# Reshaping a nanobody against an EVE domain-containing protein

The target, an EVE domain-containing protein from Rhodobacterales: MAKYWIGVAHRKQALSAKSVGFVALSHGKKSAVSKLSAGDGVIYYAPKTDFEGDAVQAVITLATITGTEIYERNMPDTDFRPWVIDATYEEISEIPIRPILESLSFVKDIRYWGMAFRRSQFEISEPDFHVLATAMRGQ

The starting nanobody: EVQLQASGGGLVQAGGSLRLSCAASRSLASLDSLGWYRQAPGKQRELVASIFLFGGTEYPDSVKGRFAISRDNAENTVYLQMNSLKPEDTAVYYCNTLDEDNREFWGQGTQVTVSS

Folding the sequences together gives this model.
Amino acid sequence: MAKYWIGVAHRKQALSAKSVGFVALSHGKKSAVSKLSAGDGVIYYAPKTDFEGDAVQAVITLATITGTEIYERNMPDTDFRPWVIDATYEEISEIPIRPILESLSFVKDIRYWGMAFRRSQFEISEPDFHVLATAMRGQ
Amino acid sequence: EVQLQASGGGLVQAGGSLRLSCAASRSLASLDSLGWYRQAPGKQRELVASIFLFGGTEYPDSVKGRFAISRDNAENTVYLQMNSLKPEDTAVYYCNTLDEDNREFWGQGTQVTVSS
């Protein structure tokens, strides 16, 4: 059965992964992408553009895992060598999260909705994934 | 295996300020979230402030506008600035962290006592 995931990353990193065609999660840790299987869905949520960047608070990318093996990748112009898995990305619209929060079962308390995104990676239900994917596809 | 050392508690009069510190044994950049919780005698431990690796903070209404969480990655230290303190803020304050594998780690508590 396919699993569905939220990855939390800065927008810059999410778009970099999309441009190359891979997913990396949880600071590039091997154990994070080891949980992924071909056919899994991954949506990146970005709180900010970069470490000291502007607020974004939107879902940015929609990926389907295509790889069967994880590998280390050398990122240009950095010392960052994340563990990754190959993925394909759909063409979608970036969607602010706030208007959608009430439709997401993993958001337990709207007043403190940021707590739902406190983990760098987490599994979500198929219905929650489809709420997000529909919004991203329907623009 | 993240070790957290909380400090900065003490006795303060109502309306006063305190700054709590929480030193971590590992780089803050490797931790998904850091936070402060408090527990008064006979009450459940409750969230006071949380800060997330990729951005954002959360506070309950009871402290919003009075407390501010911040972090210093160079010093591997998280801070809680507490202003306009009230007697109901009296509690043991604990820092905690959530690592990349969703494991929680807790520091030892530091007592904050706010006298009227």

The site is mostly loops. Binder Phe54 sits among target Val8, Ala9, His10, His27 and Pro47, while binder Asp32 and Leu98 meet the target's Arg118–Ser120 stretch. Binder Phe52 and Glu58 cover the target's helical Gly114 and Met115.

All structures and binding changes here are computed, not measured. Each mutant is made from the parent, the best binder so far. Numbering is sequential along each chain and follows no antibody scheme.

## 1. Ala29→Pro and Leu31→Lys

In CDR1, Ala29 grazes target His27 and Leu31 makes no steady contact. Do proline and lysine here improve binding? No, predicted binding is far worse, with no reliable pose. Proline's rigidity or lysine's charge may disturb the loop.

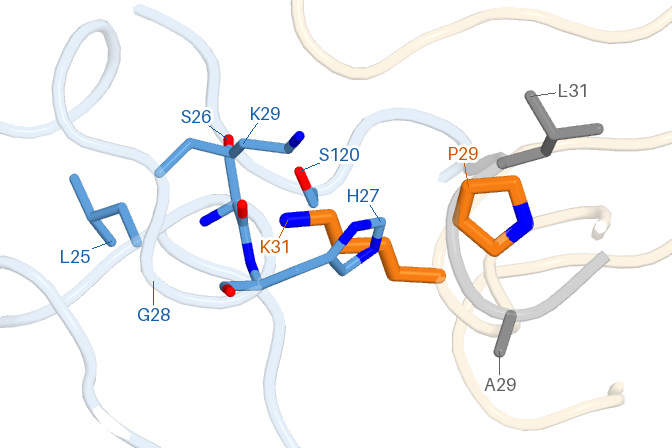
Ala29→Pro and Leu31→Lys on the parent's pose near target His27 and Lys29, with old side chains gray, new ones orange and target residues blue. These views use one predicted model apiece and draw its polar contacts as dashes; the text counts only contacts that most of the models share.

## 2. Asn102→Tyr

Asn102 in CDR3 rests against target Arg119. Is binding lower or higher with tyrosine? Much lower, the model predicts, and the binder's placement becomes uncertain. The ring may be too bulky here.

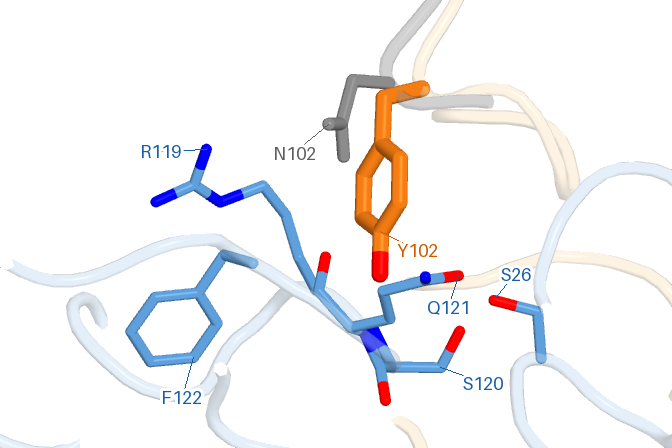
Asn102→Tyr on the parent's pose, near target Arg119 and Gln121.

## 3. Asp101→Ser

Asp101 in CDR3 lightly brushes target Ser31 and Lys35. What is the expected outcome of serine? Probably greatly diminished binding, without a convincing pose. Attraction to the lysine may matter despite the slight contact.

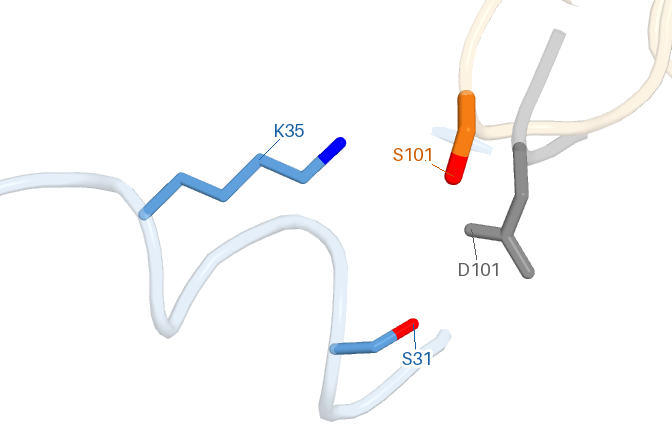
Asp101→Ser beside target Ser31 and Lys35.

## 4. Ser33→Gln

Ser33 in CDR1 just reaches target Arg118. Does glutamine make the nanobody bind better? No, modelled binding falls sharply, and no clear pose emerges. There may be little room for a longer side chain.

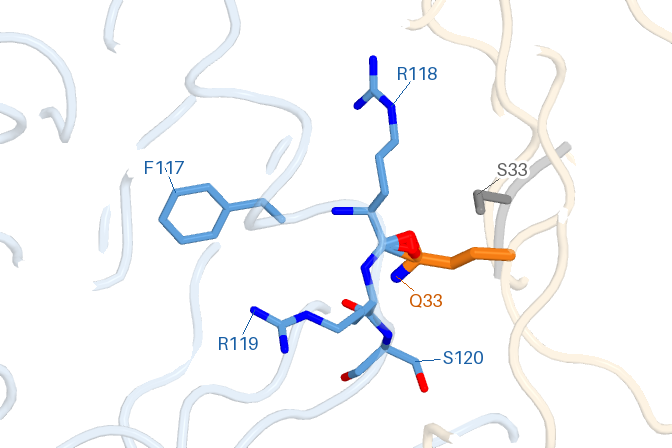
Ser33→Gln near target Arg118 and Arg119.

## 5. Asp32→Thr and Leu98→Glu

Asp32 in CDR1 lies against target Arg119 and hydrogen-bonds to the side chain and backbone of target Ser120. Leu98 in CDR3 leans on target Arg118 and Arg119. Is binding lower or higher after both substitutions? It is predicted to be far lower, with no dependable pose. Losing either the hydrogen bonds or the nonpolar packing could be responsible.

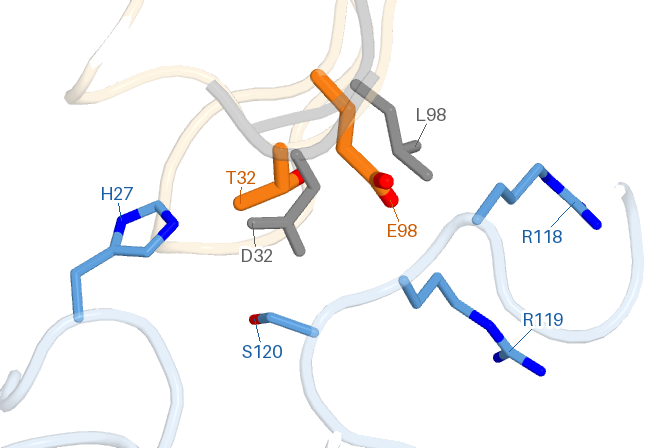
Asp32→Thr and Leu98→Glu on the parent's pose, by target Arg118, Arg119 and Ser120.

## 6. Phe54→Met and Glu100→Gln

Phe54 in CDR2 fills the target patch around Val8 and Pro47, while Glu100 in CDR3 skims target Ser26 and Lys29. What should we expect from methionine and glutamine? Probably much weaker binding, as the model cannot place this mutant reliably. A ring and a charge go together, so neither can be singled out.

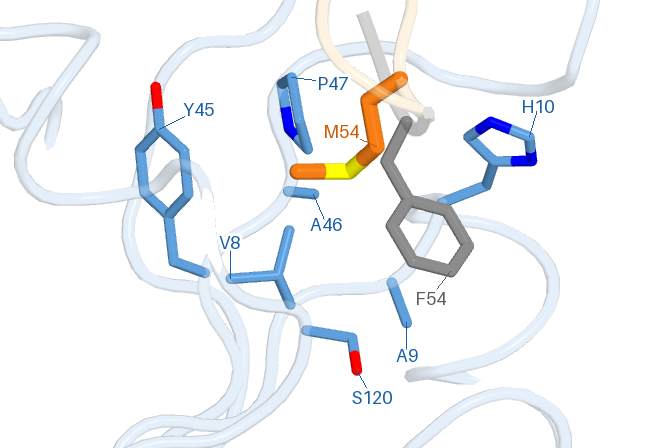
Phe54→Met on the parent's pose, among target Val8, His10 and Pro47.

## 7. Phe52→Met

Phe52 in CDR2 covers target Gly114, Met115 and Arg118. Does methionine improve binding? No, predicted binding stays about the same, and the starting design remains the parent.

Met52 keeps only the contact with target Arg118, and binder Glu58 loses its packing against target Tyr112. A new hydrogen bond from binder Tyr37 to target Arg118 may compensate.

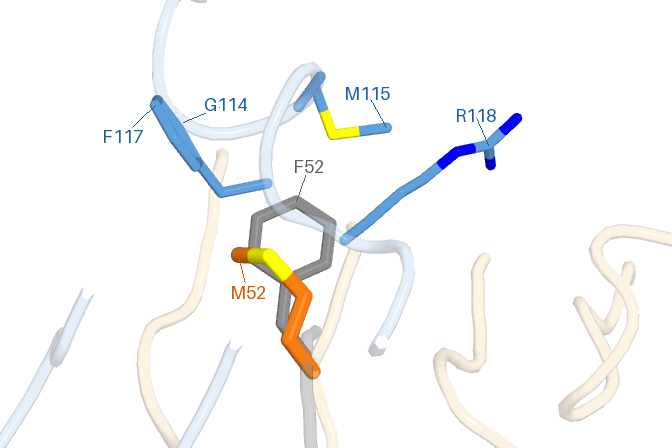
Phe52→Met beside target Gly114, Met115 and Arg118.

## 8. Glu100→Asp

Glu100 makes only glancing contact with target Ser26 and Lys29. Is binding lower or higher with aspartate? Higher, by prediction, and this mutant becomes the parent.

Asp100 packs against target Lys29 and forms a salt bridge with it. Being one methylene shorter, it probably holds the same charge in a better position.

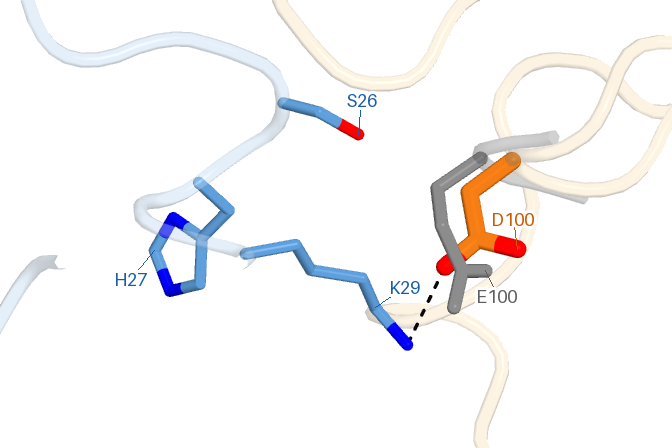
Glu100→Asp near target Ser26, His27 and Lys29.

## 9. Asp32→His and Asp101→Met

Asp32 hydrogen-bonds to target Ser120, and in this parent Asp101 forms a salt bridge with target Lys35. What is the expected outcome of replacing both? Probably a large loss of binding, with no trustworthy pose. Removing two negative charges likely weakens attraction to this basic surface.

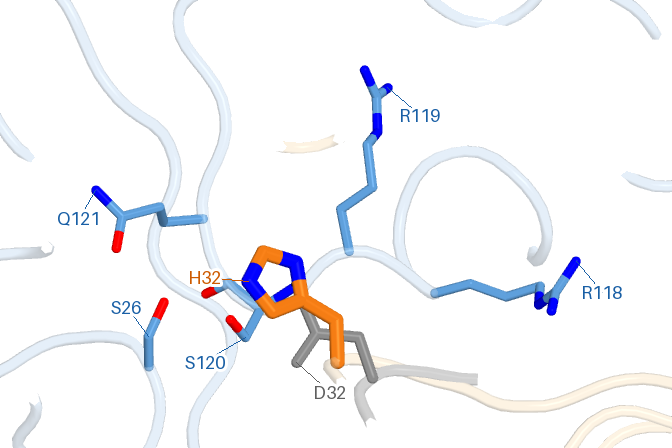
Asp32→His near target Arg119 and Ser120.

## 10. Asn102→Asp

Asn102 still contacts target Arg119. Does aspartate strengthen binding? No, computed binding is far worse, and the pose is unresolved. The contacts do not explain why an acid fails beside arginine. Taken with the tyrosine mutant, this suggests a preference for a small, neutral amide.

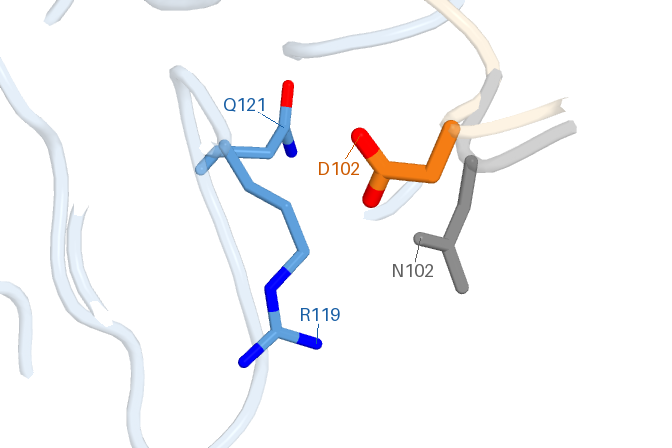
Asn102→Asp beside target Arg119 and Gln121.

## 11. Ser50→Ala

Ser50 in CDR2 grazes target Met115. Is binding lower or higher with alanine? Predicted binding is higher, and Ala50 is carried forward with Asp100.

The contact stays marginal and does not explain the gain. Dropping a hydroxyl may suit the nonpolar surroundings of the methionine.

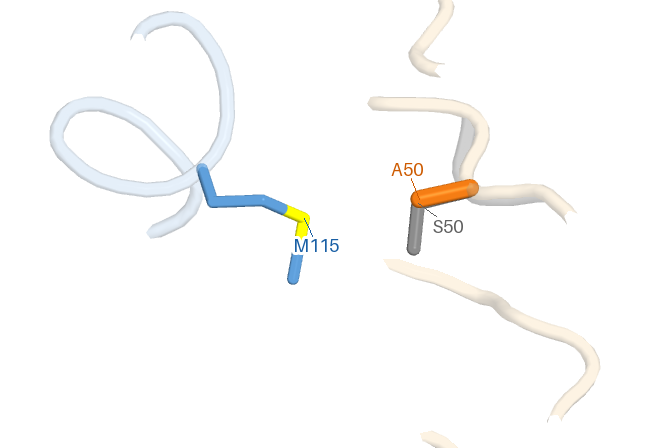
Ser50→Ala beside target Met115.

## 12. Asp32→Gly and Asp100→Arg

Asp32 holds target Ser120, and Asp100 pairs with target Lys29. What is expected from glycine and arginine? Probably severely diminished binding, and the model settles on no pose. Glycine has no side chain for hydrogen bonding, and arginine may repel the lysine; either could be enough.

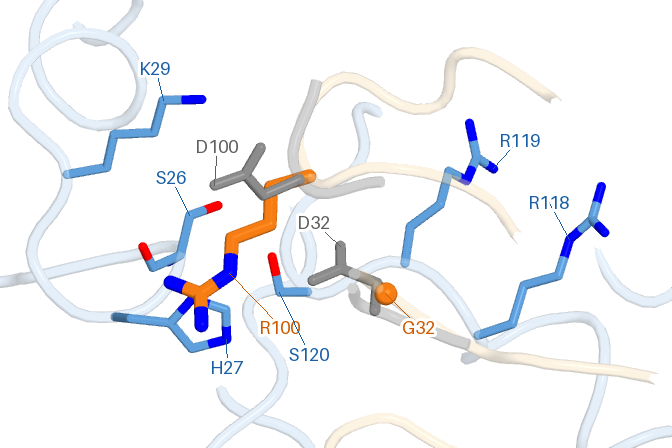
Asp32→Gly and Asp100→Arg on the parent's pose, near target Lys29, Arg119 and Ser120.

## 13. Phe54→Tyr

Phe54 nestles among target Val8, Ala9, His10, His27 and Pro47, its backbone hydrogen-bonded to His10. Does tyrosine improve binding? No, modelled binding is essentially unchanged, so the parent stays.

Tyr54 keeps those contacts, touches target Ser120 and hydrogen-bonds to the backbone of target His27. That bond may only repay the cost of removing the hydroxyl from water.

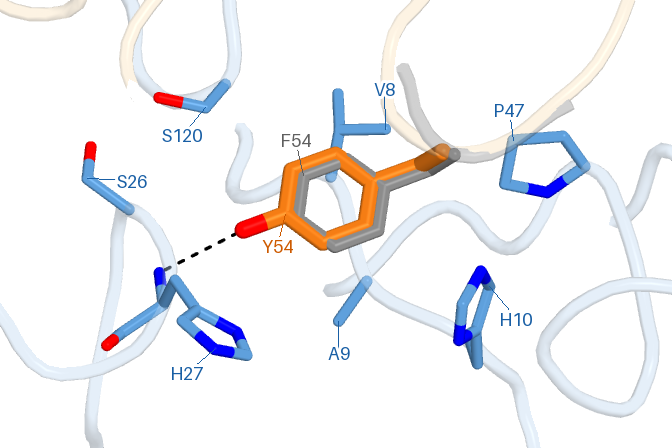
Phe54→Tyr among target Val8, His10, His27 and Pro47.

## 14. Gly55→Ala

Gly55 in CDR2 lies at the edge of target Pro47 and Lys48. Is binding lower or higher with alanine? Far lower in the model, which finds no secure pose. The loop may need a backbone shape that favors glycine, or lack space for a methyl group.

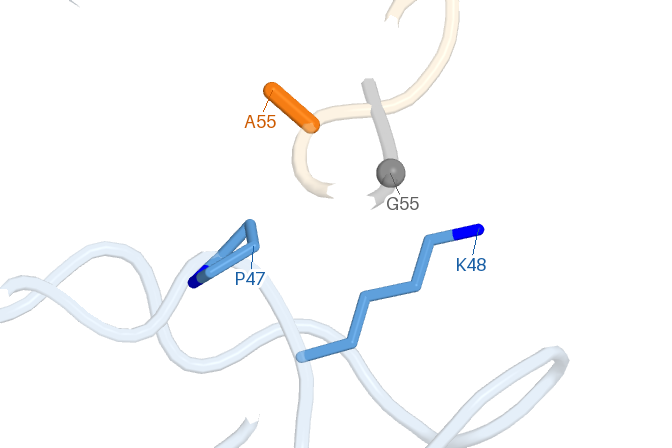
Gly55→Ala beside target Pro47 and Lys48.

## 15. Leu53→Ser and Phe54→Arg

Leu53 in CDR2 rests on target His27, and Phe54 occupies the adjoining patch. What is the expected outcome of serine and arginine? Probably diminished binding, so neither is kept.

Ser53 has no steady contact. Arg54 gains hydrogen bonds to target His27 and the backbone of target Val8, but stops packing against target Ala9, His10 and Pro47. The new bonds seem not to make up for the packing lost at both positions.

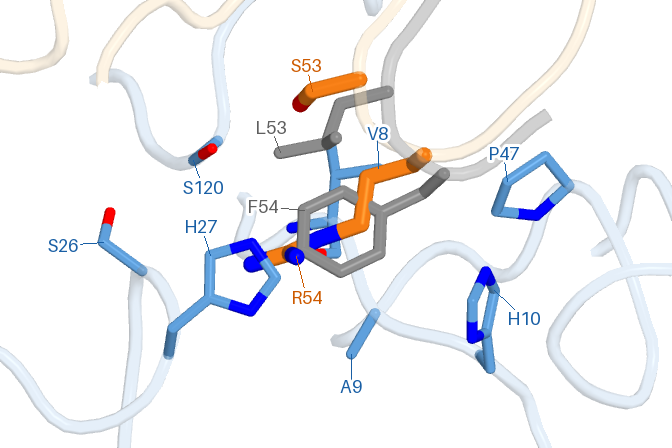
Leu53→Ser and Phe54→Arg near target Val8, His10 and His27.

## 16. Ala29→Leu and Phe54→Tyr

Ala29 brushes target His27, which also borders the patch holding Phe54. Do leucine and tyrosine together improve binding? Yes, predicted binding goes up, and both pass into the parent.

Leu29 also only brushes target His27. Tyr54 hydrogen-bonds to that histidine's backbone, while it and binder Leu53 no longer pack against it. Since tyrosine alone changes little, the gain probably comes from leucine or from the pairing, though the contacts do not show how.

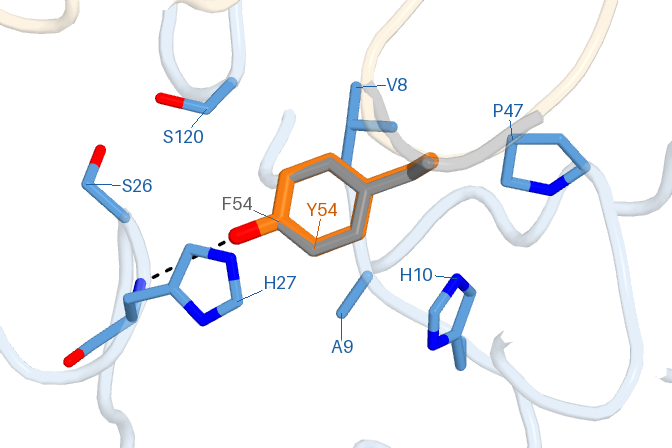
Phe54→Tyr with target Val8, Ala9, His10, His27 and Pro47.

## 17. Asp32→Ala

Asp32 still lies against target Arg119 and hydrogen-bonds to target Ser120. Is binding lower or higher with alanine? It is predicted to be far lower, and the parent stands.

Ala32 scarcely reaches the target's Arg118–Ser120 stretch, and a new hydrogen bond from binder Asn102 to the backbone of target Gln121 does not compensate. This single substitution suggests that Asp32 anchors the interface, consistent with the double mutants that remove it.

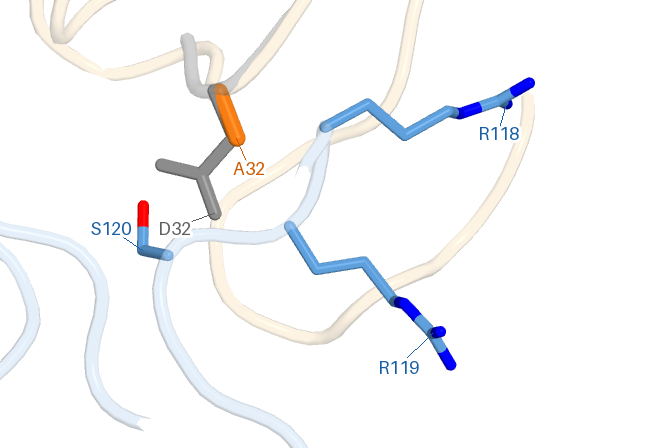
Asp32→Ala beside target Arg118, Arg119 and Ser120.

## What this target wants from a binder

The best design is mutant 16, which carries Ala29→Leu, Ser50→Ala, Phe54→Tyr and Glu100→Asp. Its interface is confidently modelled, and its predicted binding is far better than the starting design's.

Its sequence: EVQLQASGGGLVQAGGSLRLSCAASRSLLSLDSLGWYRQAPGKQRELVAAIFLYGGTEYPDSVKGRFAISRDNAENTVYLQMNSLKPEDTAVYYCNTLDDDNREFWGQGTQVTVSS

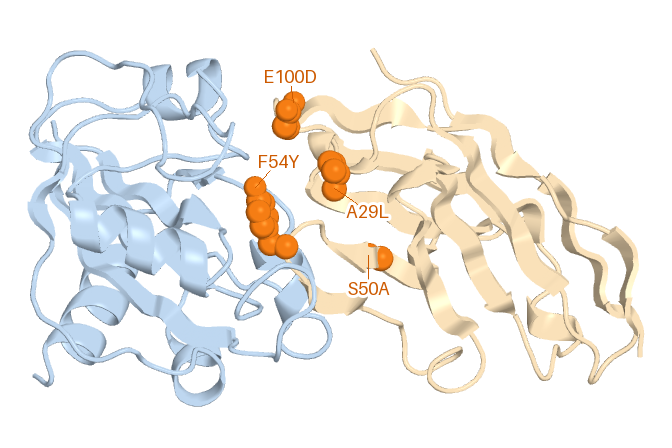
The final complex, with the target pale blue, the binder pale orange and the substituted side chains as orange spheres.

The predictions favor well-placed acids on the binder: Asp32 to hydrogen-bond with target Ser120, and Asp100 and Asp101, which both end in salt bridges with target Lys29. They also favor an aromatic ring at binder position 54 for the target patch around Val8 and Pro47, alanine at 50, and leucine at 29 alongside Tyr54.

Binder Phe52 and Leu98 supply nonpolar packing around target Met115, Arg118 and Arg119, though methionine serves about as well at 52. Binder Glu58 and Pro60 contact target Tyr112 but are untested.

The predictions argue against removing the acids at 32, 100 and 101, enlarging binder Ser33 or Gly55, or exchanging binder Asn102 for a bulky or acidic residue. Even on this basic surface, negative charge appears to help only in particular places.